# Redesigning a nanobody against the Nocardia RNA polymerase beta subunit

The nanobody covers a largely helical surface on DNA-directed RNA polymerase subunit beta from Nocardia. One helix offers small nonpolar side chains and a histidine, another adds a second histidine and a positively charged lysine and arginine, and strand and loop residues complete the site. All structures here are computed, and the effect of each change is inferred from a modelled interface rather than measured.

Target sequence: MGRIVARCGPVWAITMPAVLGHAVKVWMQNGGYKLGPILSHPRSKRWTFIIRPDVPDDVPLFAEMFRFNVSIMRDGATIGLPGPADRGTAFRAWIVRPDSHVRPSGWVIVRAIRDIAAAKRAHRRRAMAYA

Starting nanobody: EVQLQASGGGFVQPGGSLRLSCAASGATSSYSTMGWFRQAPGKEREFVSAIILSPPGLHYYADSVKGRFTISRDNSKNTVYLQMNSLRAEDTATYYCAWDLVLFSLDDFDYWGQGTQVTVSS

In silico complex, binder last:
């Protein structure tokens, strides 16, 4: 049974709930940003975006992302990759395959999350005004 | 401003089928998600299914309905359906449609419909 993992070093990652990951992917596409590899973890219902190692060690940023259940994976963290034993919808799979060296900046992902959260807050205020 | 109209509930015998519909008006988003929840008397509301309305149409099911229920949408993206097959007495509940501009979690919907009753009994 071959499990495949990658250790973060030359690339990092941001993992988040899958529903947010879908929104981030759409946000990036609409904004003309190139996607890097995106991995699905169906059992935990999370997506992992592979990024450049360019997010600073910034505790306030990590706390902000944590409130959205978003984790920034940096040097030393490991990512489970799809392997020969992974089949079906219950196993890891590529949403975007790593078929080039394209890796977005981690800040693009952070900006997407902030923008999406702001849009949700504004819409929620409108909903409350009708109640 | 988002309004949800759920319909298609009714009375059915065990093993039967029903198809629920939910029409949303006033709602548009590249990220929007619609979902179904249900609540039996004296119980907490529980998640049933959800679908992200943008391609490729990712969808989710509660374990208790997997393989029996199918969520889908029409080409207009403003109506979702829940096809409920192999119905059991335990599926008896008021079924609620929900919509959100963007979900951060499957239990965090902002807009809710009035619900439609599904009763499964011999």
């Amino acid at each position: 049974m071959g499990r495949i993992v990658a250790r973060c070093g030359p690339v990092w990652a941001i993992t988040m709930p899958a529903v947010l990951g879908h929104a981030v992917k759409v946000w990036m596409q609409n904004g003309g940003y190139k996607l890097g590899p995106i991995l699905s973890h169906p059992r935990s219902k999370r997506w992992t975006f592979i990024i450049r190692p360019d997010v600073p060690d910034d505790v306030p940023l990590f706390a902000e992302m944590f409130r959205f259940n978003v984790s920034i994976m940096r040097d030393g963290a490991t990512i489970g990759l799809p392997g020969p034993a992974d089949r079906g919808t219950a196993f890891r799979a590529w949403i975007v395959r790593p078929d080039s060296h394209v890796r977005p900046s981690g800040w693009v992902i952070v900006r997407a999350i902030r923008d999406i959260a702001a849009a949700k807050r504004a819409h929620r205020r409108r909903a409350m005004a009708y109640a | 401003e988002v309004q949800l109209q759920a319909s298609g509930g009714g009375f059915v015998q065990p093993g039967g089928s029903l198809r629920l519909s939910c029409a949303a008006s006033g709602a548009t988003s590249s990220y929007s998600t619609m979902g179904w929840f249900r609540q039996a008397p004296g119980k907490e509301r529980e998640f049933v299914s959800a679908i992200i309305l943008s391609p490729p149409g990712l969808h989710y099911y509660a374990d208790s309905v997997k393989g029996r229920f199918t969520i889908s949408r029409d080409n207009s993206k403003n109506t979702v359906y829940l096809q409920m097959n192999s119905l059991r007495a335990e599926d008896t509940a008021t079924y609620y449609c929900a919509w959100d501009l963007v979900l951060f979690s499957l239990d965090d919907f902002d807009y809710w419909g009035q619900g439609t009753q599904v009763t499964v009994s011999s």

Numbering runs sequentially along each chain and follows no antibody scheme. Residues belong to the nanobody unless identified as the target's. Each design is built from and compared with the current lead, initially the starting nanobody.

Design 1. Ile52Tyr in CDR2 and Phe109Trp in CDR3 together decrease predicted affinity sharply. Ile52 rests against target Val19 and His22, whereas Phe109 has no consistent partner. The variant cannot be placed reliably on the target, so its contacts offer no explanation, and neither change can be blamed individually.

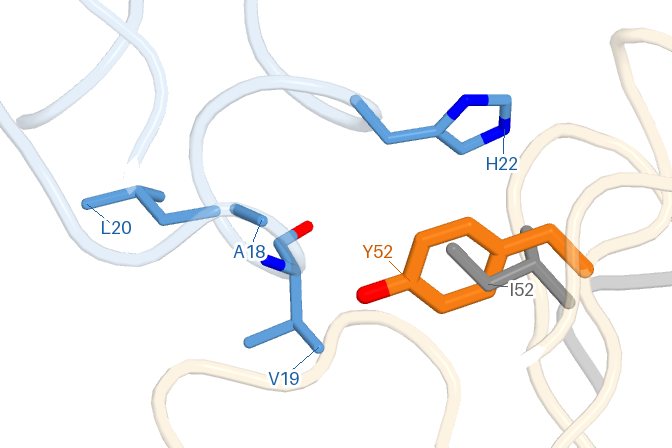
Ile52Tyr, with the old side chain gray, the new one orange, and target Ala18, Val19, Leu20 and His22 blue. Dashes in these pictures mark polar contacts in a single prediction; some don't hold up in repeat predictions, and the text doesn't count them.

Design 2. Leu103Phe in CDR3 ranks far lower than the current lead. The leucine lies against target Val19, and with phenylalanine no dependable binding arrangement emerges. Both side chains are hydrophobic, which suggests that size or shape matters at this contact.

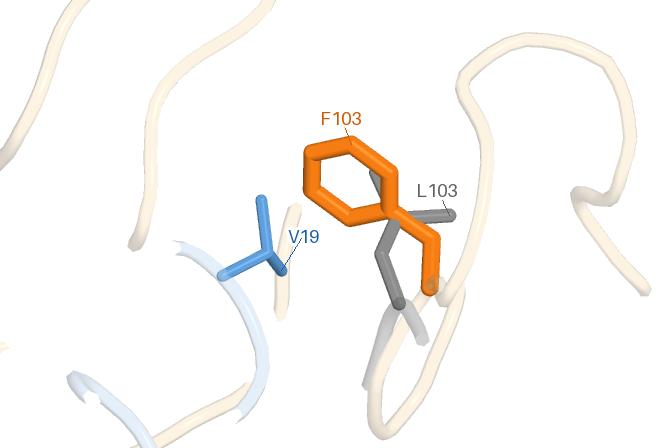
Leu103Phe beside target Val19.

Design 3. The combination of Leu58Gln, Asp100Glu and Asp108Trp is strongly disfavored by the calculation. Leu58 in CDR2 touches target His22 and Trp47, while Asp100 and Asp108 in CDR3 form salt bridges with target Lys120 and Arg124, respectively. The new complex is uncertain; losing a nonpolar contact, lengthening one acid or removing the other could each contribute.

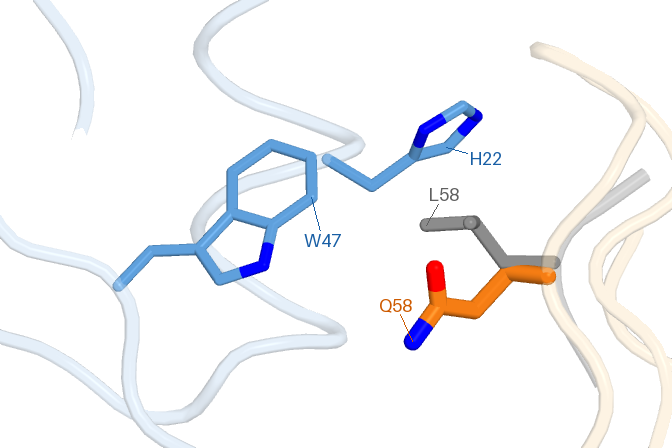
Leu58Gln superimposed on the earlier pose, near target His22 and Trp47.

Design 4. With Pro55Tyr and Asp100Trp, the nanobody is predicted to bind more weakly. Pro55 in CDR2 only grazes target His22, while Asp100 pairs with target Lys120. Tryptophan cannot supply that negative charge, a plausible cost, but the variant has no reliable placement and the two effects cannot be separated.

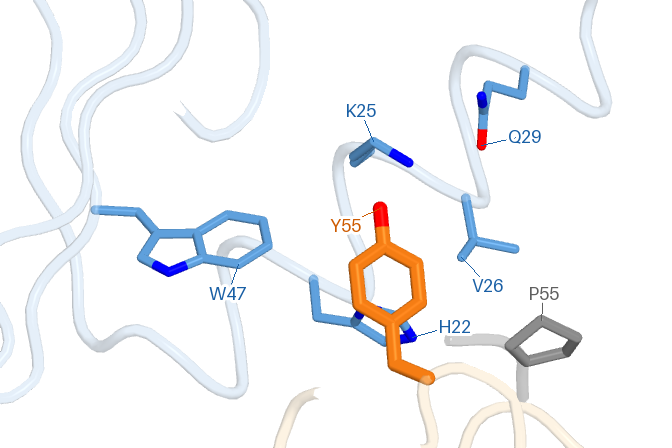
Pro55Tyr overlaid on the earlier pose, near target His22, Val26 and Trp47.

Design 5. Tyr31Lys and Tyr111Gln have a strongly negative predicted effect. Tyr31 in CDR1 covers target Ala23, Val26 and Trp27. Tyr111 in CDR3 lies against target His123 and Ala127 and hydrogen-bonds to the histidine. The new contacts are unresolved, though a charged lysine would probably suit the nonpolar patch poorly.

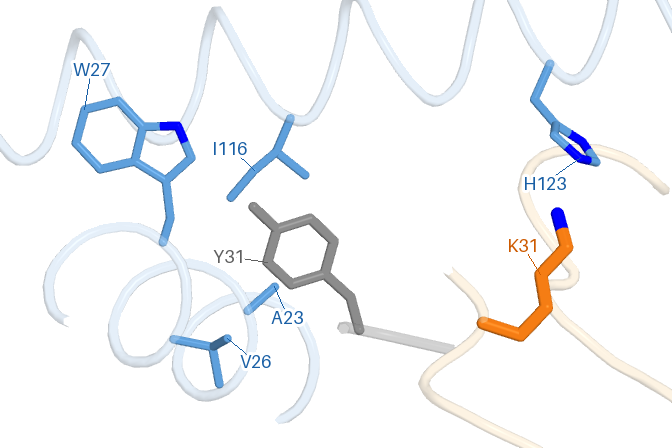
Tyr31Lys laid onto the earlier pose, near target Ala23, Val26 and Trp27.

Design 6. Tyr31Trp alone ranks lower. It keeps an aromatic ring at the position facing target Ala23, Val26 and Trp27, yet yields no convincing complex. Aromatic character seems insufficient here, perhaps because the larger indole fits less well.

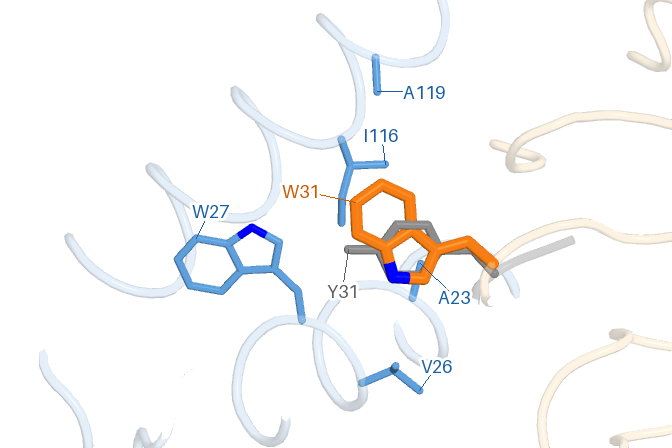
Tyr31Trp with target Ala23, Val26 and Trp27.

Design 7. Pro55Asn with Asp100Arg greatly decreases predicted affinity. The changes replace a light contact with target His22 and reverse the charge that paired with target Lys120. Repulsion between arginine and lysine is a reasonable inference, although the binding geometry is uncertain and the asparagine may contribute.

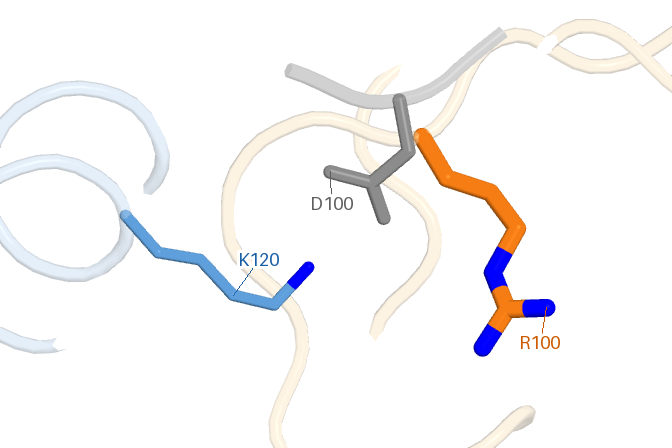
Asp100Arg superimposed on the earlier pose, beside target Lys120.

Design 8. Asp108Tyr is predicted to make binding much weaker. The aspartate forms a salt bridge with target Arg124, which neutral tyrosine cannot reproduce, and the variant finds no well-defined position. Since this change stands alone, it points to a preference for an acid here.

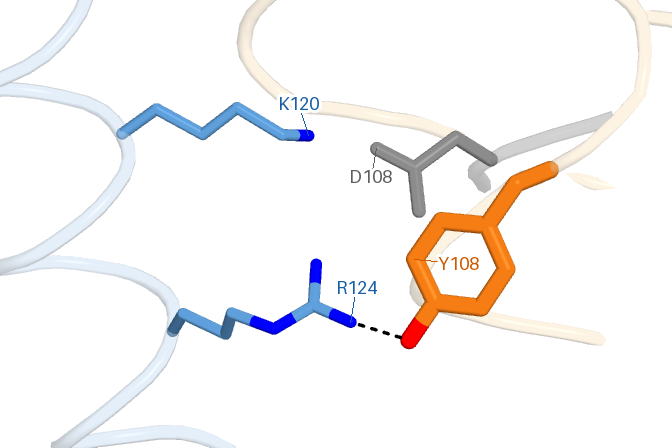
Asp108Tyr near target Lys120 and Arg124.

Design 9. Ile52Tyr, Pro55Phe and Tyr111His together increase predicted affinity, and all three enter the current lead. Tyr52 keeps the contacts with target Val19 and His22 and adds a hydrogen bond to that histidine. Phe55 presses against the same ring, which proline only brushed. His111 gives up the hydrogen bond to target His123 and just skims target His123 and Ala127. Among nearby adjustments, Leu58 moves from target Trp47 to target Ala18, and Tyr60 reaches target Lys45. Better enclosure of target His22 may explain the gain, but no change is isolated. Ile52Tyr also appears in design 1, so a disfavored combination does not rule out its members.

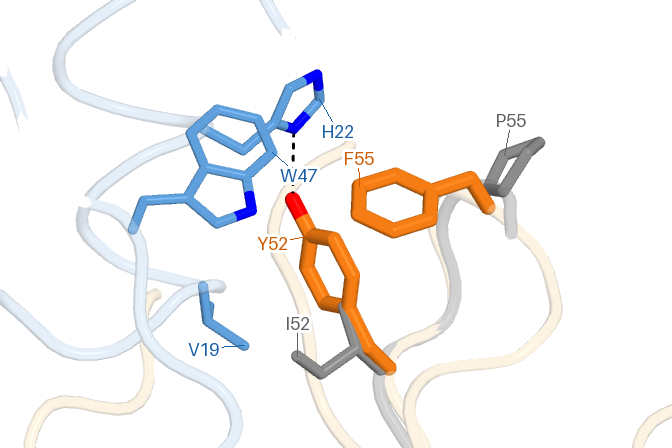
Ile52Tyr and Pro55Phe near target Val19, His22 and Trp47, with the old binder laid onto the new pose.

Design 10. Tyr52Arg and Asp100Gln rank far below the current lead. They remove the ring that contacts target Val19 and hydrogen-bonds to target His22, along with the charge paired with target Lys120. No trustworthy complex results; either loss, or the more positive net charge, could be responsible.

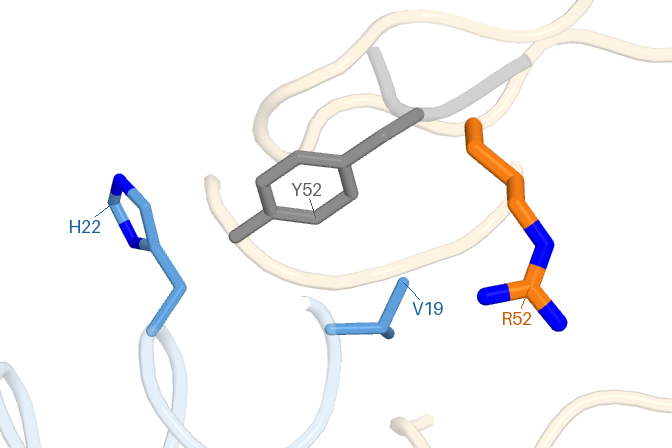
Tyr52Arg beside target Val19 and His22.

Design 11. With Tyr31Ser, Leu103Lys and Asp108Val, predicted affinity falls steeply. In the current lead, Tyr31 covers target His22, Ala23 and Val26, Leu103 meets target Val19, and Asp108 bridges to target Lys120 and Arg124. The variant's placement is unclear, but each change discards a likely match: a broad ring, a nonpolar tip or a negative charge.

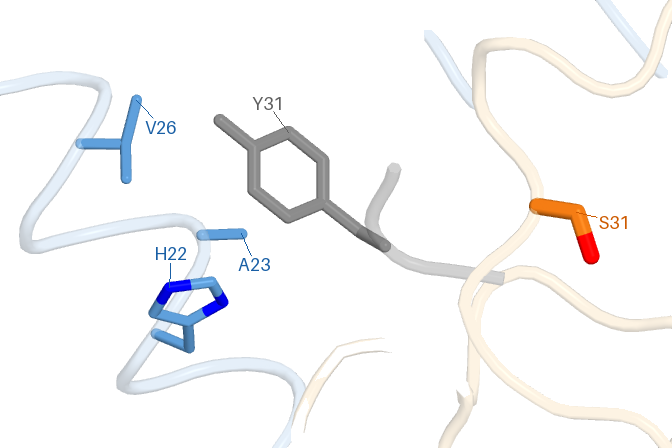
Tyr31Ser overlaid on the earlier pose, near target His22, Ala23 and Val26.

Design 12. Leu101Phe and Asp110Glu in CDR3 are favored by the calculation, and both are carried forward. Phe101 retains leucine's contacts with target Lys120 and His123, reaches target Ala119 and gains a backbone hydrogen bond with the lysine. Glu110 preserves the salt bridge to target Arg124, while Asp108 loses its bridge to target Lys120. The ring may cover the helix more fully, though the credit belongs to the pair.

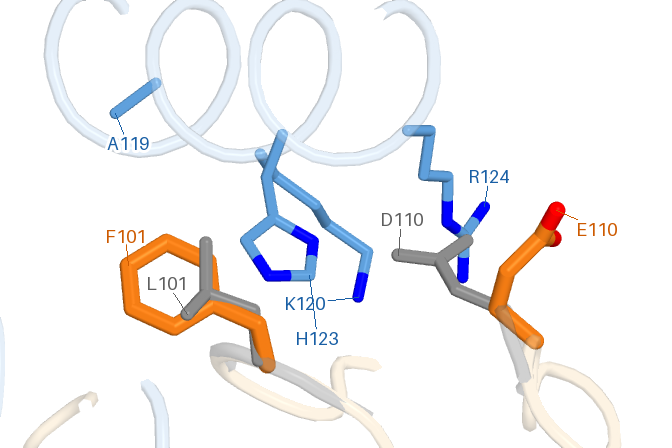
Leu101Phe and Asp110Glu along target Ala119, Lys120, His123 and Arg124.

Design 13. Phe109Trp gives a design predicted to bind more tightly, which becomes the current lead. Phenylalanine makes no persistent target contact, and tryptophan only brushes target Arg124, so the contacts do not explain the gain. This change, too, belongs to the pair disfavored in design 1, suggesting that the surrounding sequence matters.

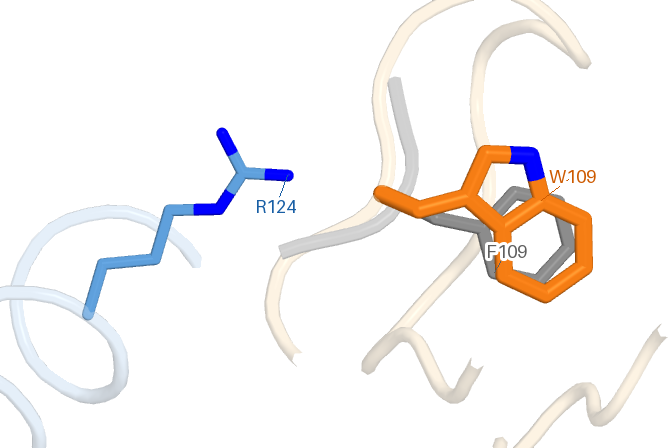
Phe109Trp beside target Arg124.

Design 14. Phe104Asn has a large negative predicted effect. This CDR3 phenylalanine nestles among target Leu20, Phe68, Ala117 and Lys120 and makes a backbone hydrogen bond with target Asn69. The variant has no credible bound arrangement, probably because a small polar amide cannot fill that mostly hydrophobic site.

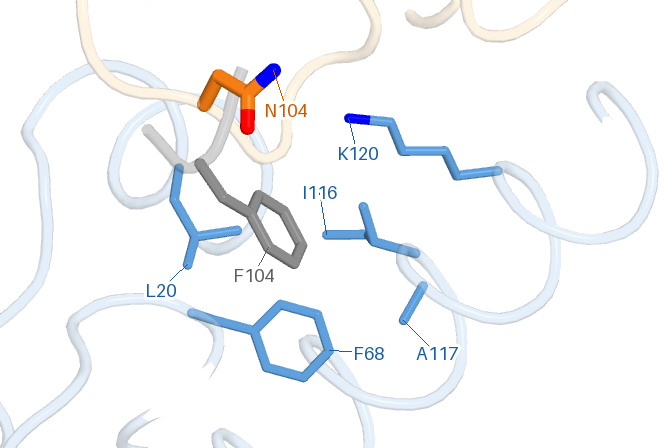
Phe104Asn among target Leu20, Phe68, Ile116, Ala117 and Lys120.

Design 15. Ser54Phe, Phe101Gln and Val102Met together rank much lower. Ser54 scarcely reaches target His22, Phe101 spans target Ala119, Lys120 and His123, and Val102 sits against target Ile116 with a backbone hydrogen bond to target Lys120. Losing the ring at 101 or crowding at 54 or 102 could matter, but the complex is too uncertain to tell.

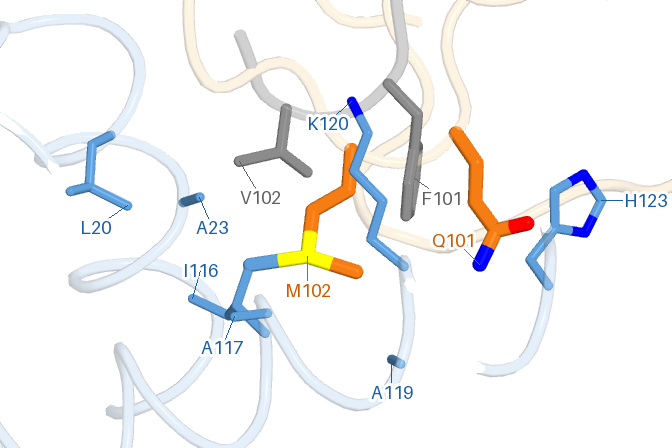
Val102Met and Phe101Gln near target Ile116, Ala119, Lys120 and His123.

Design 16. Leu103Ile decreases predicted affinity. Isoleucine still touches target Val19, although Tyr31 loses contact with target His22. The local contacts leave the result unexplained, but together with design 2 it suggests a preference for leucine's particular shape.

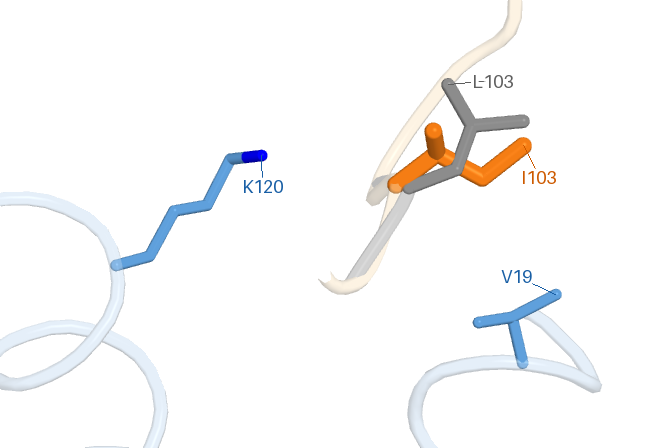
Leu103Ile with target Val19 and Lys120.

Design 17. Thr33Leu and Asp100Arg are heavily disfavored. Leu33 in CDR1 makes fuller contact with target Val19 than threonine does, but Arg100 has no steady partner, whereas aspartate bridges to target Lys120 and Arg124. The nanobody shifts: Tyr31 exchanges target His22 and Val26 for target Ile116 and Ala119, and Tyr52 loses its hydrogen bond. As in design 7, charge reversal is a likely contributor.

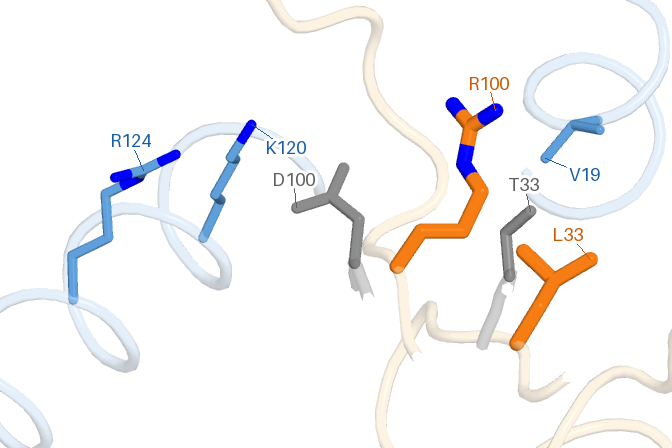
Asp100Arg and Thr33Leu near target Val19, Lys120 and Arg124.

Design 18. With Thr33Ile and Phe101Leu, the nanobody is predicted to bind far more weakly. Ile33 loses threonine's faint contact with target Val19. Leu101 keeps only target His123, giving up target Ala119 and Lys120. Tyr52 also trades its hydrogen bond with target His22 for one to the backbone of target Val19. These losses fit a useful role for Phe101, although Ile33 may share responsibility.

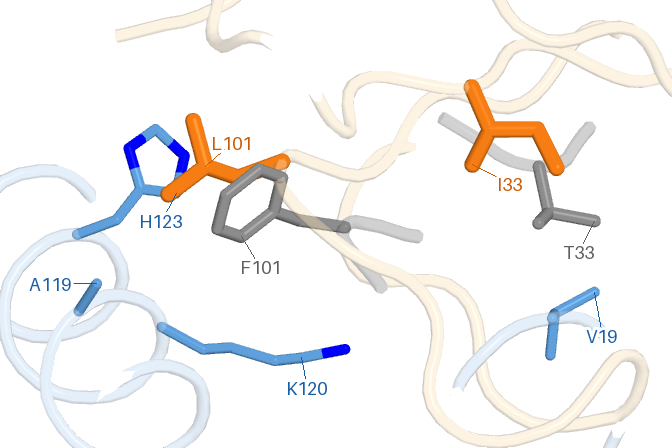
Phe101Leu and Thr33Ile near target Val19, Ala119, Lys120 and His123.

Design 13 is the best overall, ranking far above the starting nanobody with a confidently predicted interface. It carries Ile52Tyr, Pro55Phe, Leu101Phe, Phe109Trp, Asp110Glu and Tyr111His.

Final nanobody: EVQLQASGGGFVQPGGSLRLSCAASGATSSYSTMGWFRQAPGKEREFVSAIYLSFPGLHYYADSVKGRFTISRDNSKNTVYLQMNSLRAEDTATYYCAWDFVLFSLDDWEHWGQGTQVTVSS

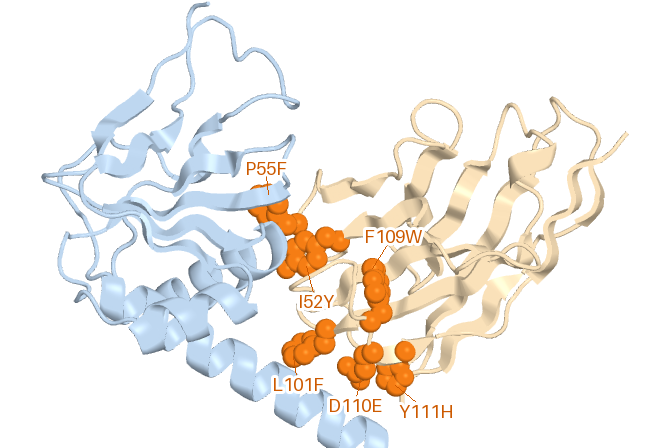
The whole final complex, with the target pale blue, the binder pale orange and side chains that differ from the start as orange spheres.

Against this target, the predictions favor a CDR3 with a hydrophobic center flanked by acids. Phe104 occupies the site around target Leu20 and Phe68, Leu103 meets target Val19, and Phe101 and Val102 cover the helix from target Ile116 to His123. Asp100 pairs with target Lys120 and Arg124, Asp108 shares that arginine, and Glu110 lies against it while hydrogen-bonding to target His123. Trp109 is preferred despite little contact. On the other helix, the calculation favors aromatic rings around target His22: Tyr31, along with Tyr52 and Phe55, whose support comes from a combined change.

Single changes argue against a small polar residue at 104, phenylalanine or isoleucine at 103, tryptophan at 31 and tyrosine in place of the acid at 108. Less directly, the combined changes disfavor replacing Asp100, enlarging Thr33 or removing the ring at 101. Overall, the predictions favor closely fitted nonpolar side chains on both helices, with negative charge opposite the target's lysine and arginine.